The target is a GntR-type helix-turn-helix protein from Bacteroidota, possibly only one domain of it. The site is a mostly helical surface, with hydrophobic side chains in the middle and charged ones around the rim.

Target sequence: MANTIKLADKVIYQLQQDISLGKYKPGELIPPEPVLMELFNVGRSTIREAIKTLSNAGILRVQQGAGTFVCSTENNEPLDKRLRRAARMEVTQVRSLLEIEIARLATQFRDDQDISYITAALDDRWQAIQSENYEAAADADIRFHKSIAHASHNSVLADLYQTFTGVIRESFSQREKPHVQQFQQTHQLHADLLNAIKNQDTAAATRVVTQILETNF

The starting binder, a 63-residue minibinder, met this site with its helices 1 and 3: SREKEIGIEVIEAALSGKETREQLREYRAQAQEMRDEDPDSPVARLLLRILDFLLEQRSRRDQ

This is the structural model for those sequences.
Amino acid sequence: MANTIKLADKVIYQLQQDISLGKYKPGELIPPEPVLMELFNVGRSTIREAIKTLSNAGILRVQQGAGTFVCSTENNEPLDKRLRRAARMEVTQVRSLLEIEIARLATQFRDDQDISYITAALDDRWQAIQSENYEAAADADIRFHKSIAHASHNSVLADLYQTFTGVIRESFSQREKPHVQQFQQTHQLHADLLNAIKNQDTAAATRVVTQILETNF
Amino acid sequence: SREKEIGIEVIEAALSGKETREQLREYRAQAQEMRDEDPDSPVARLLLRILDFLLEQRSRRDQ
């Protein structure tokens, strides 16, 4: 596994360079996996890891049955957009670390008023989903997590989370086909998180937060 | 507060991606100092975890 990760980094670098120099153009197929294995003299798992990494970074798109394509870009900054997407994976991990710590403290320090605010946000989120109101669902989702940050009773952590709310809200606005289904699919996880906080179950709260974040990314 | 100020800078470094590894190391030294002063600080502990992650990730990209 460690050698696979290092070999995959070399494949990633070379493919990114080939795309940047125009060997594979936006919308174009890259060679199939067997050809890539031969070209780079590496195994299938290494090629699949490289493709997965570049797909998660928004540079490649795997289309089952059709192959792997170079992603199209909308403007004069295709490389810059791809680099920002790679940095977004860092933002996702930093957000995860912050939200897990917030949830841990919320289970410990929440009071009845905190639970009321979190519950109200969850109810508003559900109502917005049922009304197919994407903007209201996004706002209520942010308020749900922000209410948990306040339930930590650590004003520094709440303020740090506030720094992320703009980025989170923007990510909802940039989705290609925004639909309340994005929020509906995690409704039970959000309800489970509230219950874990009510019950002061730290292990459940951190586990459920992790599941919510993994589903959305 | 000092924790708030440094914490916001660390979060913004993650959001922007513009800080050099040396700048991140400077933030890490400050977070370590906060941990040394208050070993139970959840903020200091969190910032060290974030900074260690960012430093590791950006080191891997340079390879």

All structures and changes in binding below were predicted, and none was measured. Each step was compared with the parent sequence, meaning the best design up to that point.

## Step 1: L15I+L54K

With L15I+L54K in place, the binder was predicted to bind more loosely, so neither substitution was kept. Leu15, in helix 1, had rested on the target's Val91, Phe164 and Val167, whereas Ile15 reached only Phe164. In helix 3, Lys54 formed a salt bridge with target Glu90, but binder Arg58 lost its own, and binder Phe53 left Glu90 and Val94. The new charge may simply have displaced existing interactions.

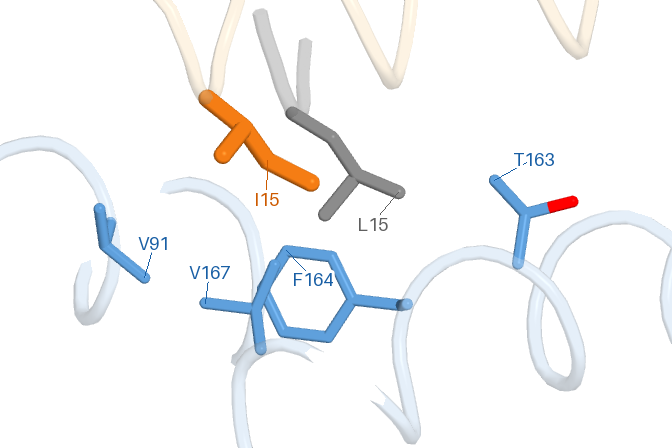
L15I near target Val91, Phe164 and Val167, with the old side chain gray, the new one orange and target residues blue. Dashes in these pictures mark polar contacts in a single prediction; the text follows the consensus of the predictions, so the two can differ.

## Step 2: L15I+R49K

Checked in silico, L15I+R49K looked like an upgrade and became the parent sequence. Ile15 held the target's Phe164 and Val167 but not Val91, while Lys49 in helix 3 only grazed Leu97, as arginine had. These contacts did not explain the gain, and neither substitution was tested alone.

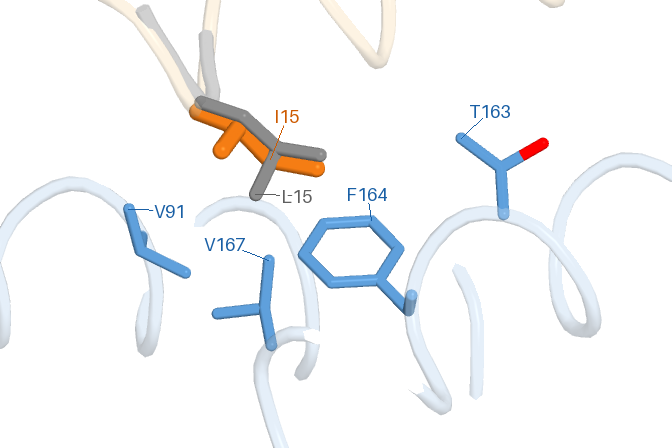
L15I near target Val91, Phe164 and Val167, with the old binder overlaid on the new pose.

## Step 3: L46V

Against the parent sequence, L46V was predicted to make a better binder, and it was carried forward. This helix 3 side chain moved from the target's Leu97 and Leu98 to Leu98 and Glu101, while binder Glu3 slipped away from Val156. The shorter valine may have let the helix sit more comfortably.

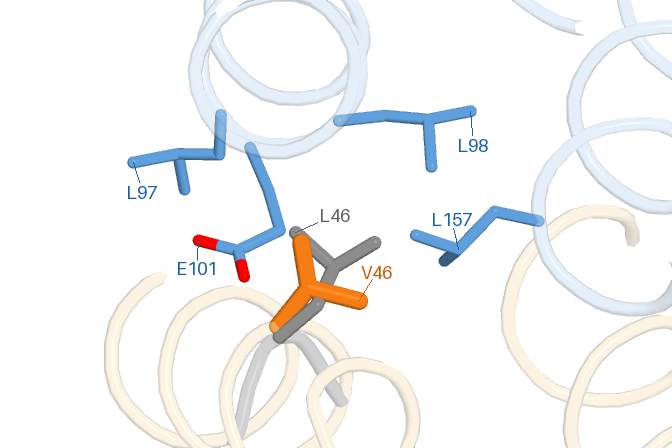
L46V near target Leu97, Leu98 and Glu101, with the old binder overlaid on the new pose.

## Step 4: I11L+R35Q+R60K

I11L+R35Q+R60K was expected to leave the complex about as strong, so the parent sequence stayed. In helix 1, Leu11 retained the target's Leu160 and Phe164 but lost Thr163, and the pose shifted. Positions 35 (helix 2) and 60 (helix 3) had no lasting target contact before or after.

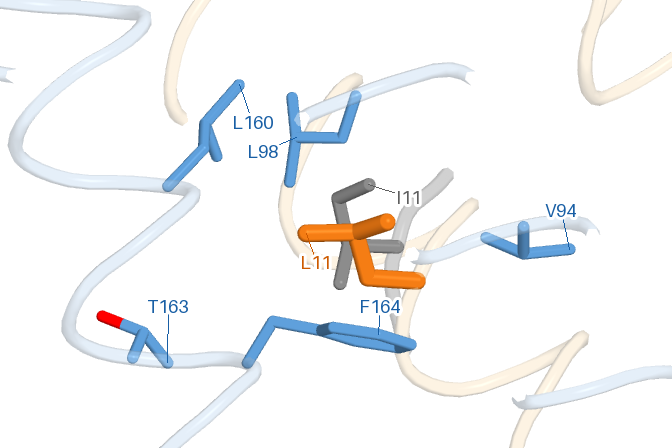
I11L near target Leu160, Thr163 and Phe164.

## Step 5: I11L

With I11L alone, the binder was predicted to bind much as before, and the substitution was not kept. Leu11 again gave up the target's Thr163, while binder Gln57 settled against Glu90. Either aliphatic isomer apparently covered Leu160 and Phe164 well enough.

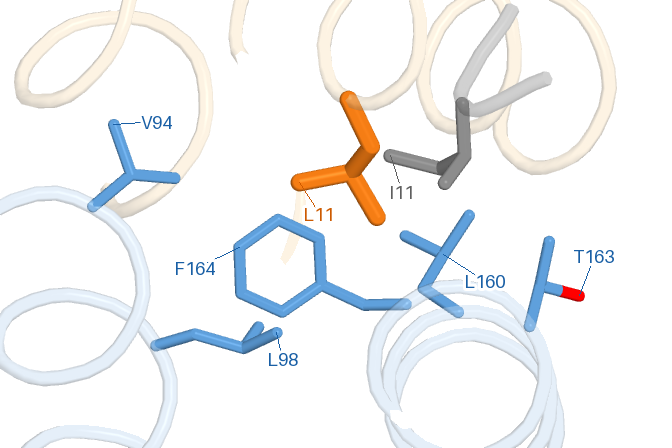
I11L alone, beside target Leu160, Thr163 and Phe164.

## Step 6: E3D+G7A+R60K

In silico, E3D+G7A+R60K looked like a downgrade and was dropped. In helix 1, Asp3 lost glutamate's faint touch on target Val156, and Ala7 pressed on Leu160, which glycine had only brushed. Lys60 made no steady contact. The pose shifted and binder Arg58 lost its salt bridge to Glu90, perhaps because the added methyl acted as a wedge.

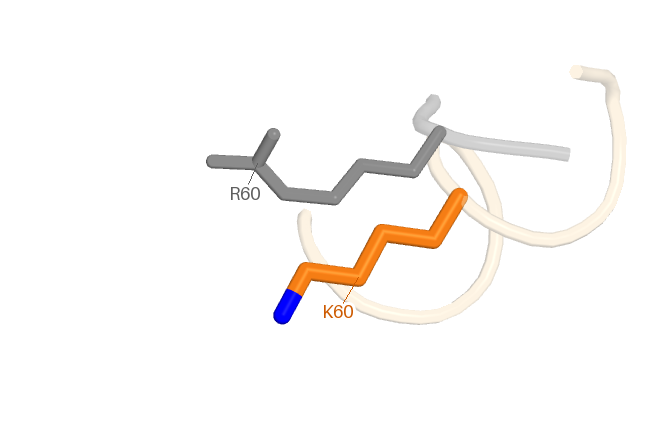
R60K, with the old binder overlaid on the new pose and no target residue close enough to draw.

## Step 7: E12R+P42A+Q57M

Relative to the parent sequence, E12R+P42A+Q57M was predicted to give a poorer binder and was set aside. Arg12 in helix 1 lost a marginal contact with target Thr163. In helix 3, Ala42 kept Glu101 but lost proline's contact with Leu105. Met57, replacing a glutamine that skimmed Glu90, reached the target's Ile5, Lys10, Tyr13 and Met89 and made a backbone hydrogen bond to Gln14. Binder Arg58 gained Tyr13, but Ile11 left Leu160 and Thr163, so peripheral gains seemingly failed to offset central losses.

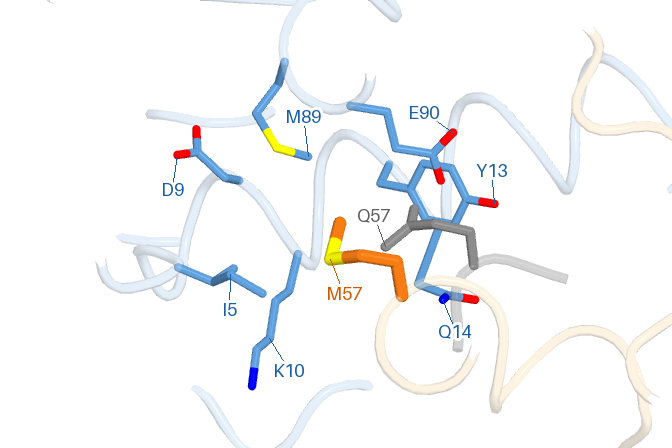
Q57M near target Ile5, Lys10, Tyr13, Gln14 and Met89.

## Step 8: G7F

G7F was expected to weaken the complex greatly and was discarded. Phe7 lay against target Leu160, but the pose shifted: binder Ile11 lost Thr163, Ala14 lost Val94 and Ile15 lost Phe164. As the alanine variant had hinted, there was probably little room for a side chain here.

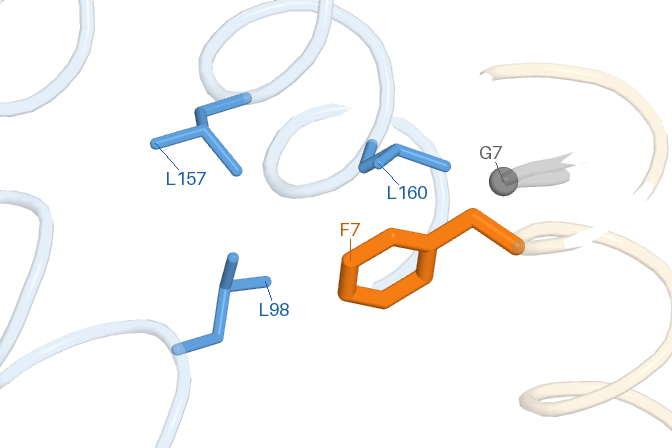
G7F near target Leu98, Leu157 and Leu160.

## Step 9: V43H

Carrying V43H, the binder was predicted to bind far more loosely, and the parent sequence stood. Val43, early in helix 3, had nestled against the target's Val156 and Leu157. The variant had no reliable pose, but a larger, polar ring plausibly suited that hydrophobic spot badly.

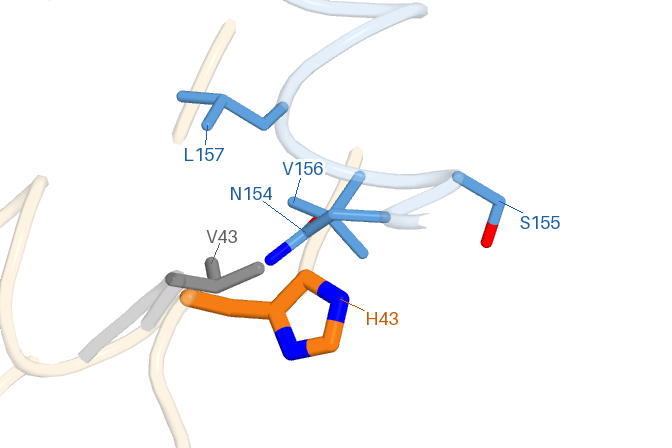
V43H near target Asn154, Val156 and Leu157.

## Step 10: K49R+E56S+Q57V

Checked computationally, K49R+E56S+Q57V looked like a wash and was not retained. Either basic residue at 49 lay on target Leu97, position 56 stayed out of contact, and Val57 leaned more closely on Glu90 than glutamine had. These helix 3 positions seemed fairly tolerant.

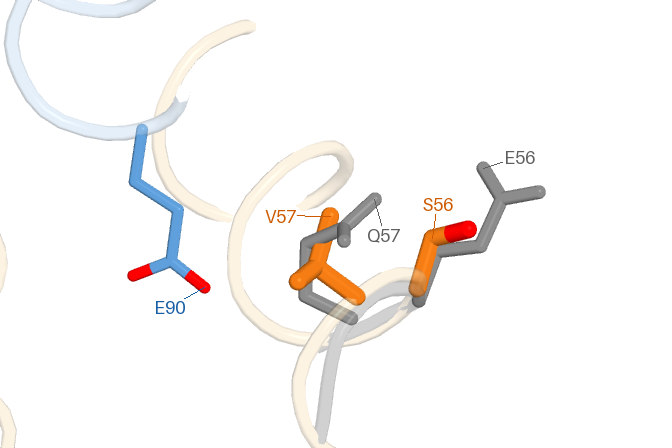
Q57V and E56S with target Glu90, the old binder overlaid on the new pose.

## Step 11: F53I

Against the parent sequence, F53I was predicted to leave a poorer binder, so phenylalanine stayed. Its ring had spanned the target's Glu90, Gln93 and Val94, whereas isoleucine touched Gln93 and Leu97. Binder Gln57 gained a contact with Glu90 and a hydrogen bond to Gln93, which apparently could not replace the broad aromatic face.

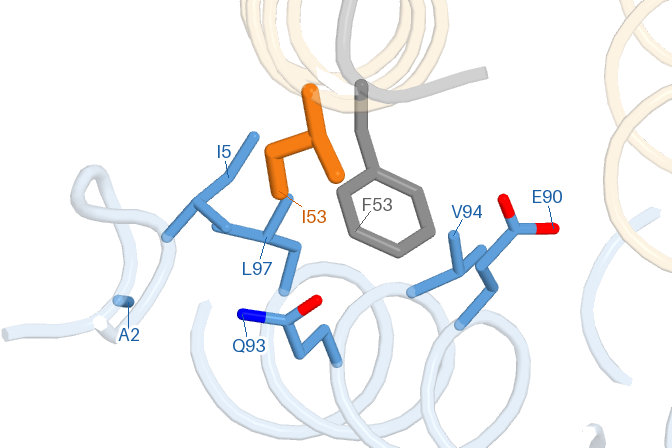
F53I near target Glu90, Gln93, Val94 and Leu97.

## Step 12: R45F+I50R+E56M

R45F+I50R+E56M was expected to weaken the complex severely and was rejected. No trustworthy pose emerged. In helix 3, Arg45 had paired with target Glu101, albeit near the like-charged Arg104, Ile50 had covered Val94 and Leu97, and Glu56 had been free. Losing a salt bridge and charging a hydrophobic contact could both have hurt.

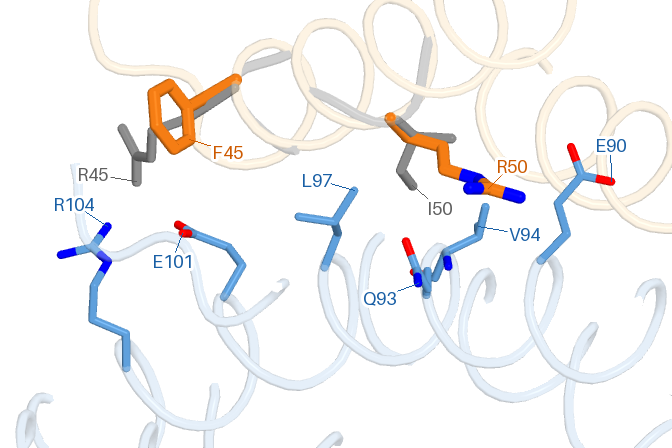
I50R and R45F near target Val94, Leu97, Glu101 and Arg104, with the variant overlaid on the earlier pose.

## Step 13: I11F+R60Q+R61N

With I11F+R60Q+R61N, predicted binding was looser, and the variant was dropped. Phe11 kept the target's Phe164 but traded Leu160 and Thr163 for Val94. The pose shifted, and binder Ile15 lost Phe164. Positions 60 and 61 lacked steady contacts either way, which made the ring's bulk the likelier cause.

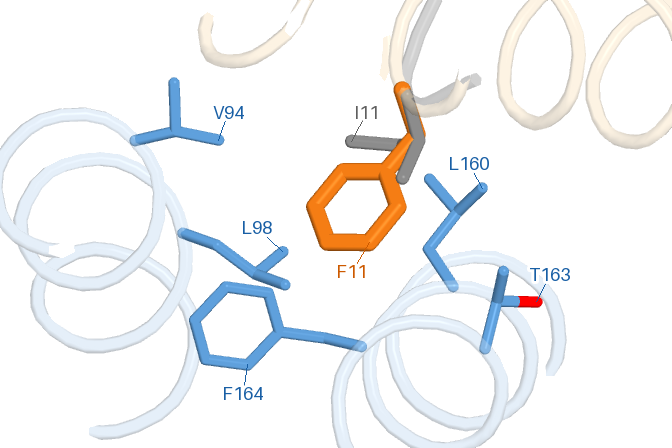
I11F near target Val94, Leu160 and Phe164, with the old binder overlaid on the new pose.

## Step 14: E19A+M34I+R60K

In silico, E19A+M34I+R60K looked like an upgrade and became the new parent sequence. Positions 19 (a loop), 34 (helix 2) and 60 had no persistent target contact before or after, although binder Gln57 drew closer to Glu90. The contacts left this gain largely unexplained.

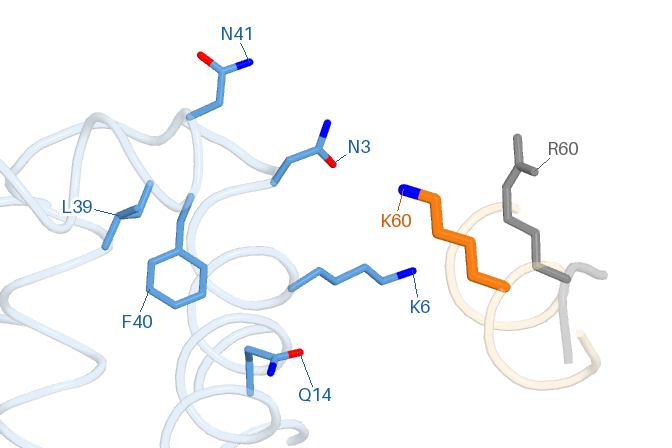
R60K with target Asn3, Lys6, Gln14, Leu39, Phe40 and Asn41.

## Step 15: P42R+F53K

Compared with the parent sequence, P42R+F53K was predicted to make a far poorer binder and was not kept. Pro42 had sat on the target's Glu101 and Leu105, and Phe53 on Glu90, Gln93 and Val94. The variant could not be placed with confidence. Despite the nearby glutamates, long cations were presumably poor replacements for nonpolar rings.

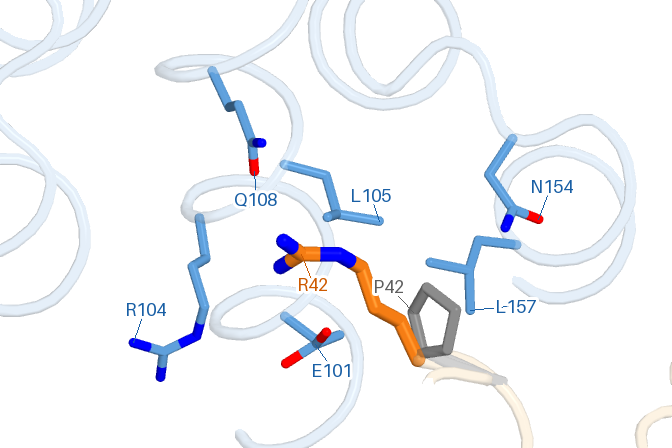
P42R near target Glu101, Arg104 and Leu105, with the variant overlaid on the earlier pose.

## Step 16: K49A+F53R+K60E

K49A+F53R+K60E was expected to weaken the complex and was left behind. Ala49 touched target Leu97 and removed a positive charge near Arg104, while position 60 stayed out of contact. Arg53 only hydrogen-bonded to Gln93, so the ring's lost packing was again the likely cost.

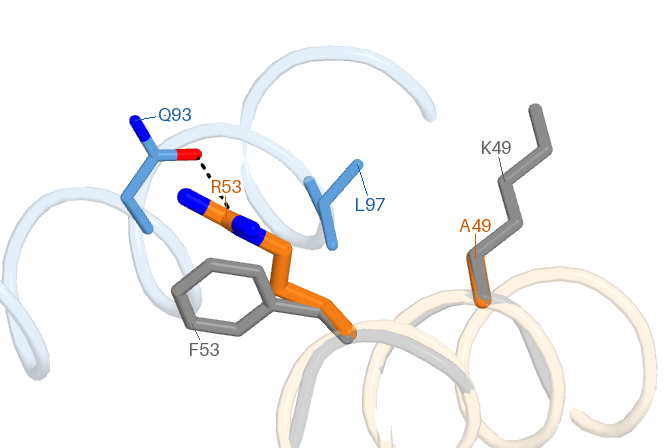
F53R and K49A near target Gln93 and Leu97, with the old binder overlaid on the new pose.

## What the predictions favored

The best design came from step 14 and carried L15I+E19A+M34I+L46V+R49K+R60K. It had a confidently modelled interface and was predicted to bind far better than the start.

Final sequence: SREKEIGIEVIEAAISGKATREQLREYRAQAQEIRDEDPDSPVARVLLKILDFLLEQRSKRDQ

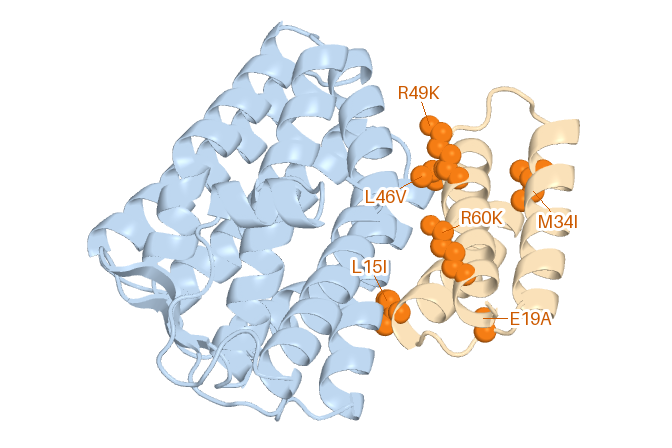
The final complex, with the target pale blue, the binder pale orange and side chains changed from the start as orange spheres.

The predictions favored compact hydrophobic side chains across the middle of the site. In helix 1, that meant isoleucine or leucine at 11 against target Leu160 and Phe164, Ala14 on Val94, and Ile15 on Phe164 and Val167. In helix 3, it meant Pro42 on target Leu105, Val43 on Val156 and Leu157, Val46 on Leu98, and Ile50 and Leu54 on Val94. Position 53 did best with its aromatic ring. At the rim, binder Lys4, Arg45 and Arg58 paired with target Asp159, Glu101 and Glu90, respectively.

The predictions argued against adding bulk at binder positions 7, 11 and 43. They also disfavored positive charges at 42, 50, 53 and 54, although those were only tried alongside other substitutions.